The binder, a nanobody, covered a helical surface on an Hpt domain-containing protein from Parvularcula. Small and hydrophobic residues made up much of this surface, alongside a row of glutamates and an asparagine on a neighbouring helix. All structures and binding effects described here were computed, not measured.

Target sequence: MGQIIDDEQITMLVQGAGVEAVIPILEAYWESNDELTAALEKGISAESPTDIAATAHGLKGSSANLGAMLVADRAKEIELAAKSGDLNMVRELFQKLPKDIAETRTAFDAIIESAAA

Starting nanobody, numbered sequentially: QVQLVEYGGGSVQAGGYLRLSCVASGSIEIFDYMGWYRQAPGKERELVASITRFGTTRYADSVKGRFTISRDNAKNTVYLQMNSLKPEDTAVYYCAAVDLAGDFSLYWGQGTQVTVSS

Computed backbone of the complex, before any changes:
């Protein structure tokens, strides 16, 4: 199974901007994640592979950039399924996304708690 | 290529006010995170205030109620309104920004000096 997070990017952010910068940057990520997840749902409801693929691509990029690898990997699967026109696979994968996000949030929270101690 | 430039620093007496601005130039239209940091002589750089693309703000306890961060996405600019200034606010103030959707780049300005005399 792939990693939930890669903490290399968070470590570099701590070194460059300090640990107190991590909290608001993660908050910015979670807000962006919420927007993109809602847009994915809209694209799925509209049965628009183009909208789904574009939105999934954005989620994949921002997640990978931060080291949210579980979410990035799921978004990649959704993007590829949308590009192939397989809307049933998209729906199946999207149903798994809330758990992926919850696990990722828990993993980042643990890093923050450890760095703040 | 992105550049951040801070404006509005200067010297004021305690109790005074200043407004800093940070203008971003380059290809990125909206940053997911923009923040103001400061570094006083002999101290580590600290986060003063931050604002997300969606307007969520955070403040250091030492400035809460006195400083206000805001952004104007049309001008690609973030502001720090600093009221009721104290000598301990004396520092070089830096603007920072992050674009999570593009590449993972942490951008910094060159800083602007704020000096508050008693």
């Amino acid at each position: 199974m792939g990693q939930i997070i890669d903490d290399e990017q968070i470590t570099m952010l701590v070194q460059g901007a300090g640990v107190e910068a991590v909290i608001p940057i993660l908050e910015a990520y979670w807000e962006s994640n919420d927007e993109l997840t809602a847009a994915l749902e809209k694209g799925i409801s509209a049965e628009s592979p183009t909208d789904i693929a574009a939105t999934a691509h954005g989620l994949k990029g921002s997640s990978a950039n931060l080291g949210a690898m579980l979410v990035a990997d799921r978004a990649k699967e959704i993007e590829l399924a949308a590009k192939s026109g397989d809307l049933n696979m998209v729906r199946e994968l999207f149903q798994k996304l809330p758990k992926d996000i919850a696990e990722t949030r828990t993993a980042f929270d643990a890093i923050i708690e450890s760095a703040a101690a | 290529q992105v550049q951040l430039v801070e404006y509005g620093g200067g010297s004021v007496q305690a109790g005074g006010y200043l407004r800093l601005s940070c203008v971003a130039s380059g290809s990125i239209e909206i940053f997911d995170y923009m923040g103001w940091y400061r570094q006083a002589p002999g101290k580590e750089r600290e986060l003063v205030a931050s604002i997300t693309r969606f307007g969520t703000t955070r403040y250091a306890d030492s400035v809460k109620g006195r400083f206000t961060i805001s952004r104007d996405n049309a001008k690609n600019t973030v502001y720090l309104q600093m009221n009721s200034l104290k000598p301990e606010d004396t520092a070089v103030y830096y603007c920072a920004a992050v674009d999570l959707a593009g590449d993972f780049s942490l951008y910094w300005g060159q800083g602007t000096q704020v000096t508050v005399s008693s």

The binder's CDR2 faced target E27, E31 and E35, its CDR1 rested on target P24 and I25, and its CDR3 reached target L13, A17, N65 and L66. Each candidate was compared with its parent, the best design so far, and replaced it only if it ranked better.

## Candidate 1: F104S + L106P

In CDR3, F104 lay against target Q9, L13, N65 and L66, and L106 against A17. With F104S + L106P, predicted binding was far weaker. No reliable complex emerged, possibly because serine removed a large hydrophobic surface while proline constrained the loop.

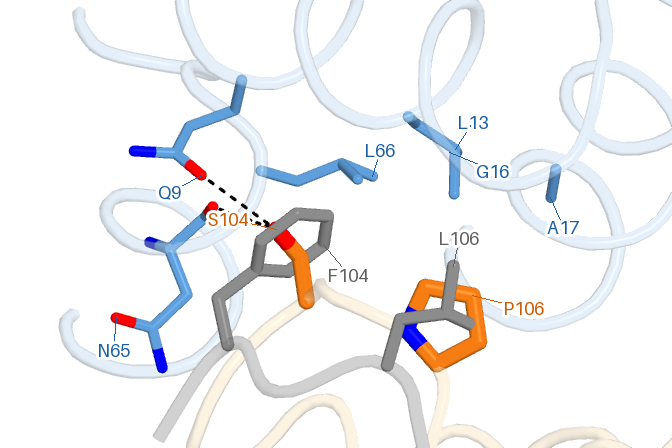
F104S + L106P near target L13, A17, N65 and L66, with old side chains gray, new ones orange and target residues blue. Dashes in these pictures mark polar contacts in a single prediction; the text counts only contacts that most of the models share.

## Candidate 2: V98I

V98I enlarged a CDR3 residue that touched target I25. The candidate ranked better and became the parent. Isoleucine met the same residue, and its extra carbon probably filled the space more snugly.

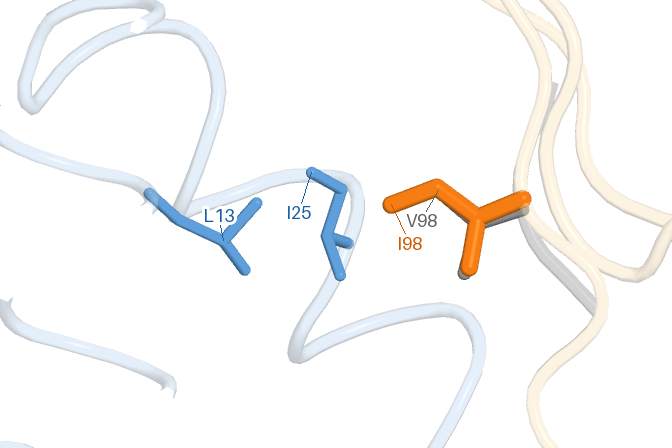
V98I beside target L13 and I25.

## Candidate 3: F54Y + T56K

In CDR2, F54 lay along target E31 and E35, while T56 hydrogen-bonded to E31. F54Y + T56K was predicted to diminish binding. Tyrosine kept the ring's contacts and lysine paired with target E27, but the threonine's hydrogen bond and binder R53's salt bridge to target E35 disappeared, perhaps outweighing the gain.

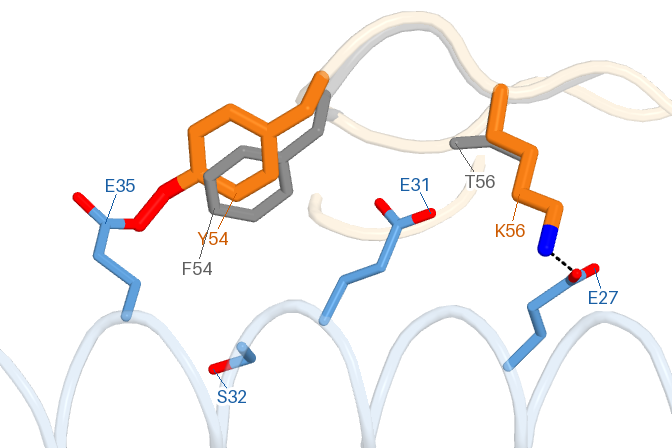
F54Y + T56K facing target E27, E31 and E35.

## Candidate 4: D32F + F104M

D32F + F104M replaced a CDR1 aspartate that grazed target A28 and the ring beside target L13, N65 and L66. A much weaker binder was expected. The pose was too uncertain to show which change mattered.

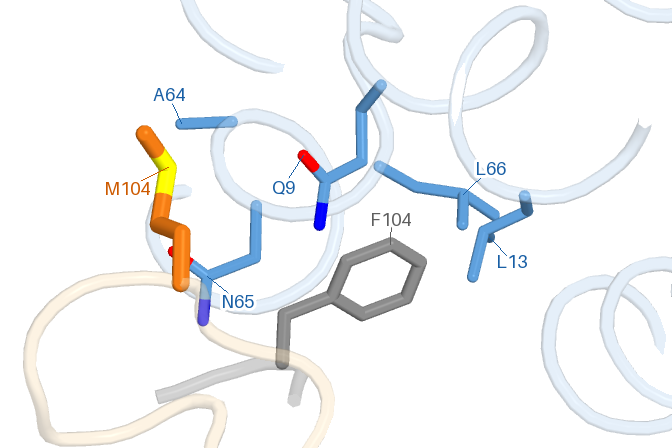
F104M among target Q9, L13, N65 and L66.

## Candidate 5: A101Q + S105N

In CDR3, A101 brushed target N65, and S105 had no consistent partner. A101Q + S105N was predicted to stabilize the complex, and both changes were kept. Glutamine lightly touched target S32, L36, G58 and S62, while asparagine remained unengaged. Binder Y37 gained target A17, but binder L47 and F104 lost target P24 and Q9, respectively. Glutamine's reach may have helped, though neither change was tested alone.

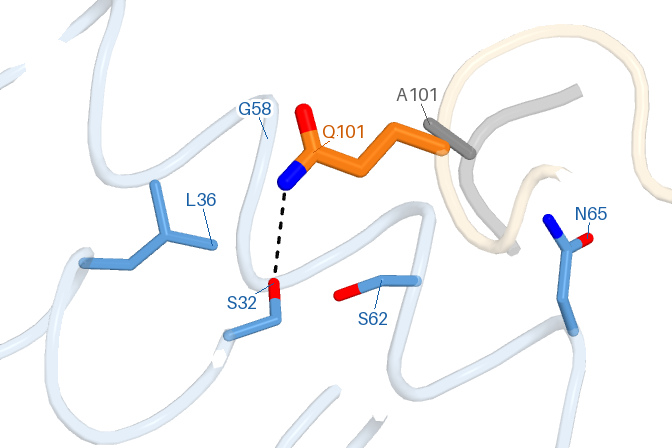
A101Q near target S32, L36, G58 and S62.

## Candidate 6: T56R

T56R placed a positive charge where threonine hydrogen-bonded to target E31. This candidate ranked far worse, although arginine formed a salt bridge with that glutamate and touched target E27. The contacts did not explain the drop; a long, flexible side chain may have cost more to order and desolvate than its charge repaid.

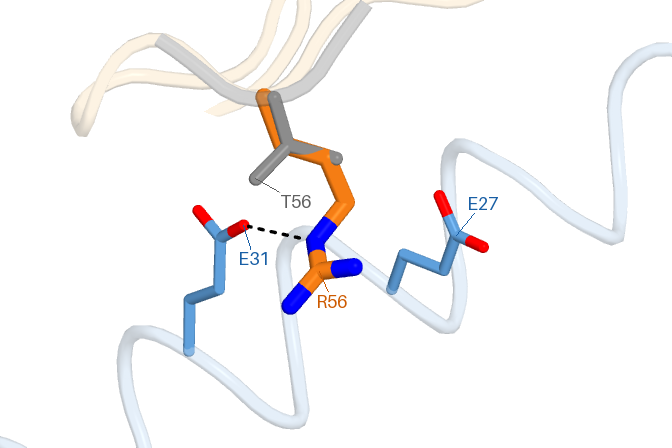
T56R beside target E27 and E31.

## Candidate 7: L106P

L106P, now alone, replaced the leucine resting on target A17. Predicted binding was weaker. Proline made no lasting contact, and binder Y37 also lost target A17. New hydrogen bonds from binder Q101 to target G58 and N65 apparently could not offset the lost packing.

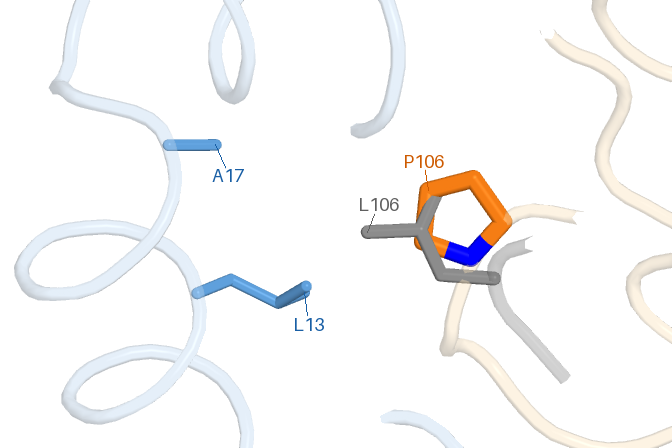
L106P near target L13 and A17.

## Candidate 8: D32V + L106S

Binder D32 skimmed target A28 and S32, while L106 covered target A17. D32V + L106S was predicted to destabilize the complex greatly. No dependable pose resulted, but a small, polar serine would plausibly cover that alanine poorly.

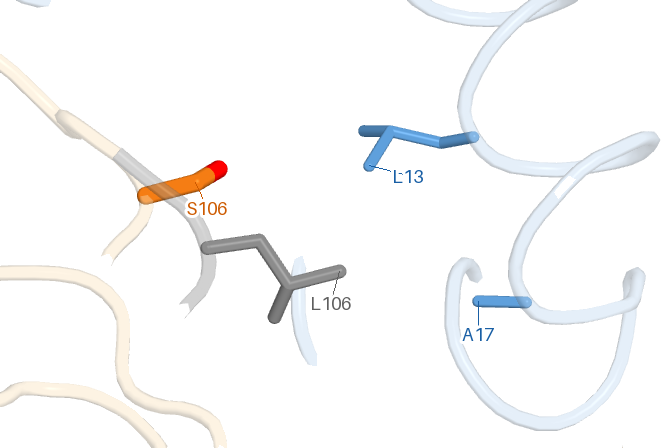
L106S near target L13 and A17.

## Candidate 9: Y33R + L106M

Y33R + L106M changed the CDR1 ring on target P24 and I25 and the leucine on target A17. The pair ranked far worse, and the binder could not be placed reliably. Putting a charge against nonpolar residues was a likely cost, although methionine may have contributed.

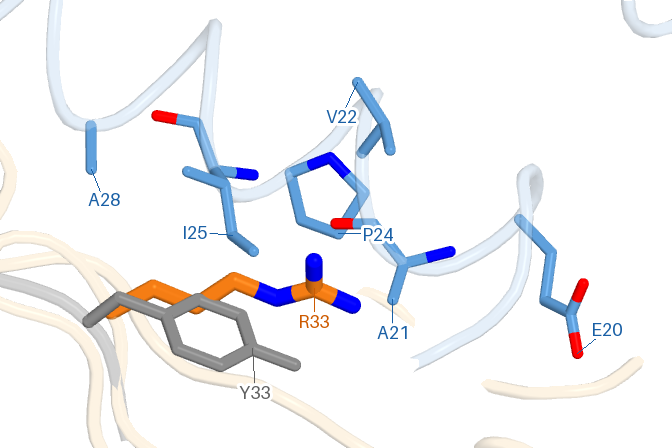
Y33R, overlaid on the parent's pose, near target P24 and I25.

## Candidate 10: S50M + T56R

In CDR2, S50 lightly touched target P24, and T56 bonded to target E31. Predicted binding was much weaker with S50M + T56R, and the pose was uncertain. Arginine had already fared badly alone, so methionine's effect remained unknown.

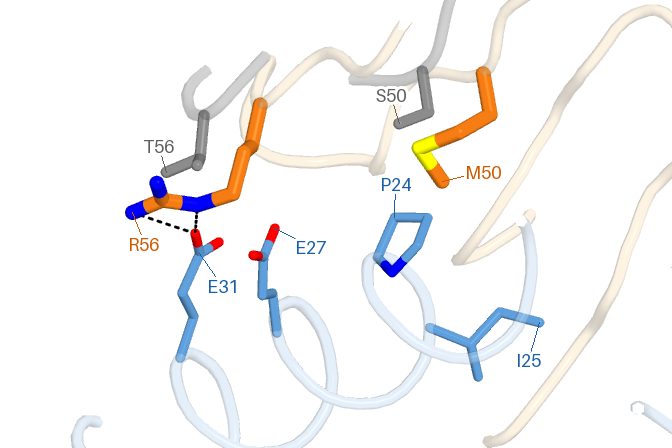
S50M + T56R near target P24, E27 and E31.

## Candidate 11: F54W + F104Y

F54W + F104Y enlarged two rings, one on target E31 and E35, the other on target N65 and L66. This was predicted to diminish binding sharply. No convincing complex formed in the model, suggesting that at least one site tolerated little extra bulk or polarity.

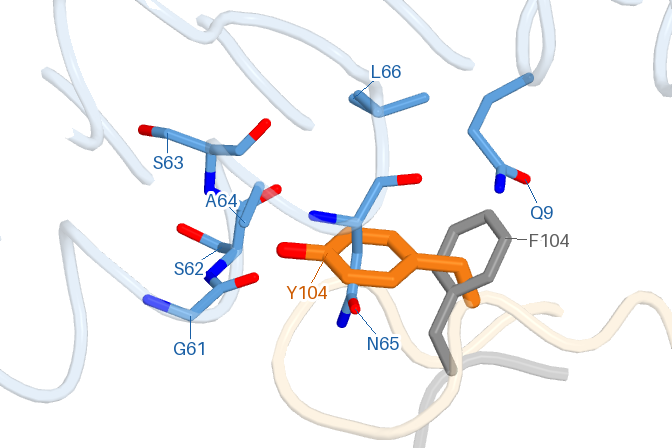
F104Y, overlaid on the parent's pose, near target Q9, N65 and L66.

## Candidate 12: R58H + L106I

R58 in CDR2 touched target P24 and formed a salt bridge with E27, while L106 met target A17. R58H + L106I was expected to give a stronger binder and was carried forward. Histidine kept only target P24, whereas isoleucine covered target G16 as well as A17. Closer packing may have compensated for the salt bridge, but the two effects could not be separated.

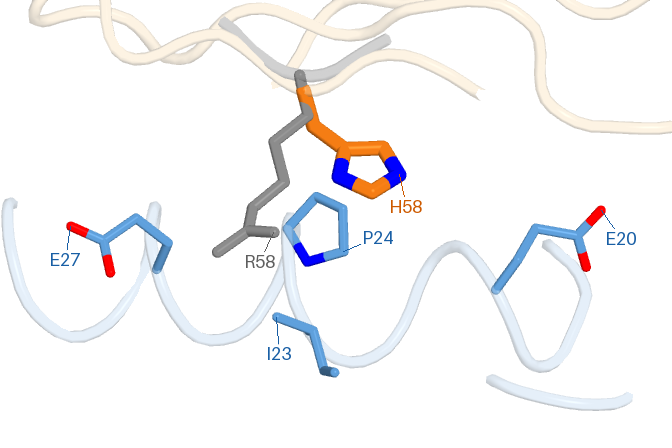
R58H beside target P24 and E27.

## Candidate 13: T56R + I106P

Binder T56 touched target E27 and bonded to E31, and I106 covered target G16 and A17. T56R + I106P ranked worse. Arginine bridged to both glutamates, but proline had no steady partner and binder Y37 lost its hydrogen bond to the backbone of target A17. The added charge pairs seemingly could not repay these losses.

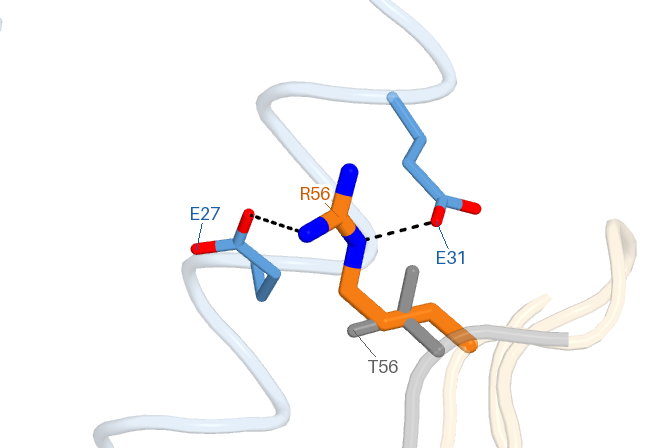
T56R with target E27 and E31.

## Candidate 14: F54K + T56R

F54K + T56R put two positive charges at CDR2 positions that contacted target E27, E31 and E35. The pair was predicted to destabilize the complex. Lysine formed a salt bridge with target E35 and arginine with E27, yet threonine's bond to E31 was gone. Fit appeared to matter more here than opposite charge.

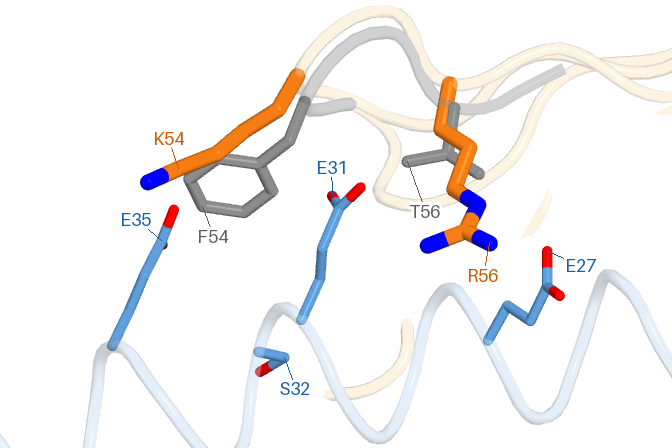
F54K + T56R facing target E27, E31 and E35.

## Candidate 15: F104M

F104M alone replaced the ring against target L13, N65 and L66. Predicted binding was weaker. Methionine reached the same residues, so the difference probably lay in how well a flat, rigid ring fitted compared with a flexible chain.

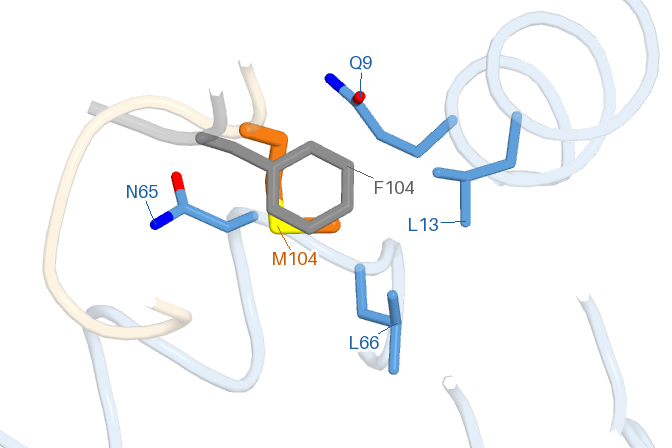
F104M among target L13, N65 and L66.

## Candidate 16: Y33H + L100Y

Binder Y33 sat on target P24 and I25, while L100 in CDR3 touched target A28 and Y29 and made a backbone hydrogen bond to N65. Y33H + L100Y ranked far worse and gave no trustworthy pose. Histidine may have offered too little nonpolar surface, or tyrosine may have crowded the leucine's site.

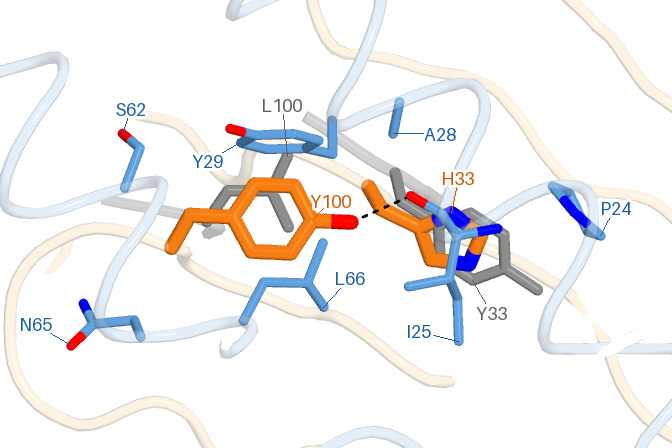
Y33H + L100Y near target P24, I25, Y29 and N65.

## Candidate 17: T56I + I106G

T56I + I106G removed the hydroxyl bonded to target E31 and the side chain covering target G16 and A17. The result was expected to be a far weaker binder. Its placement was unresolved, plausibly because both a polar and a nonpolar contact were sacrificed.

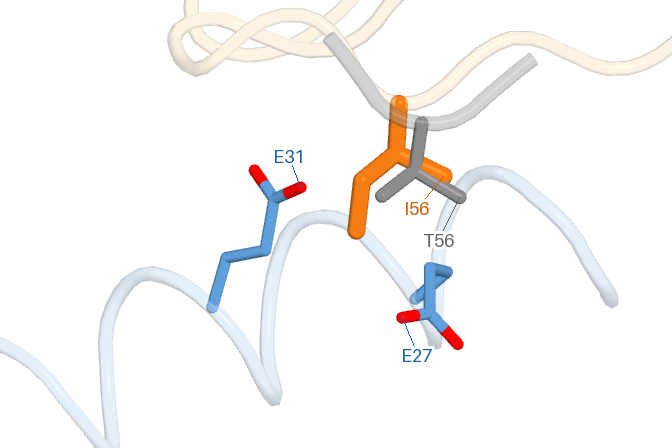
T56I beside target E27 and E31.

## Candidate 18: Y33F

Y33F took the hydroxyl off the ring lying on target P24 and I25. The change was predicted to boost binding and was kept. Phenylalanine held both contacts, and a wholly nonpolar ring probably suited this patch better.

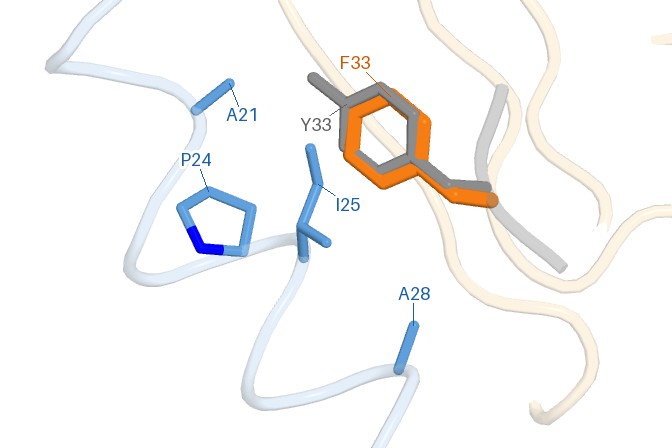
Y33F against target P24 and I25.

## What the predictions favored

The best design carried Y33F + R58H + V98I + A101Q + S105N + L106I. It ranked far better than the start, with a confidently predicted interface.

Final sequence: QVQLVEYGGGSVQAGGYLRLSCVASGSIEIFDFMGWYRQAPGKERELVASITRFGTTHYADSVKGRFTISRDNAKNTVYLQMNSLKPEDTAVYYCAAIDLQGDFNIYWGQGTQVTVSS

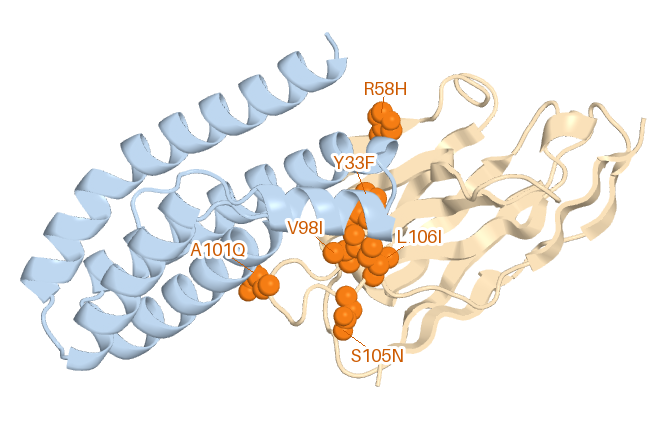
The final complex, with the target pale blue, the binder pale orange and the changed side chains as orange spheres.

The predictions favored closely fitting nonpolar side chains on the binder: F33 over target P24 and I25, I98 on target I25, and F104 against target L13, N65 and L66. Binder position 106 did best with leucine or isoleucine over target A17. Binder L100 covered target A28 and Y29 and, with G102, made backbone hydrogen bonds to target N65. Binder H58 and Q101 were accommodated, though each arrived with another change.

Along the target's glutamates, the favored arrangement was binder T52 and T56 hydrogen-bonding to target E31, with F54 alongside and R53 paired with target E35. The predictions argued against long, positive side chains at binder position 56, proline at 106 and replacing phenylalanine at 104. Even on this acidic stretch, they preferred a short hydrogen-bonding side chain to extra salt bridges.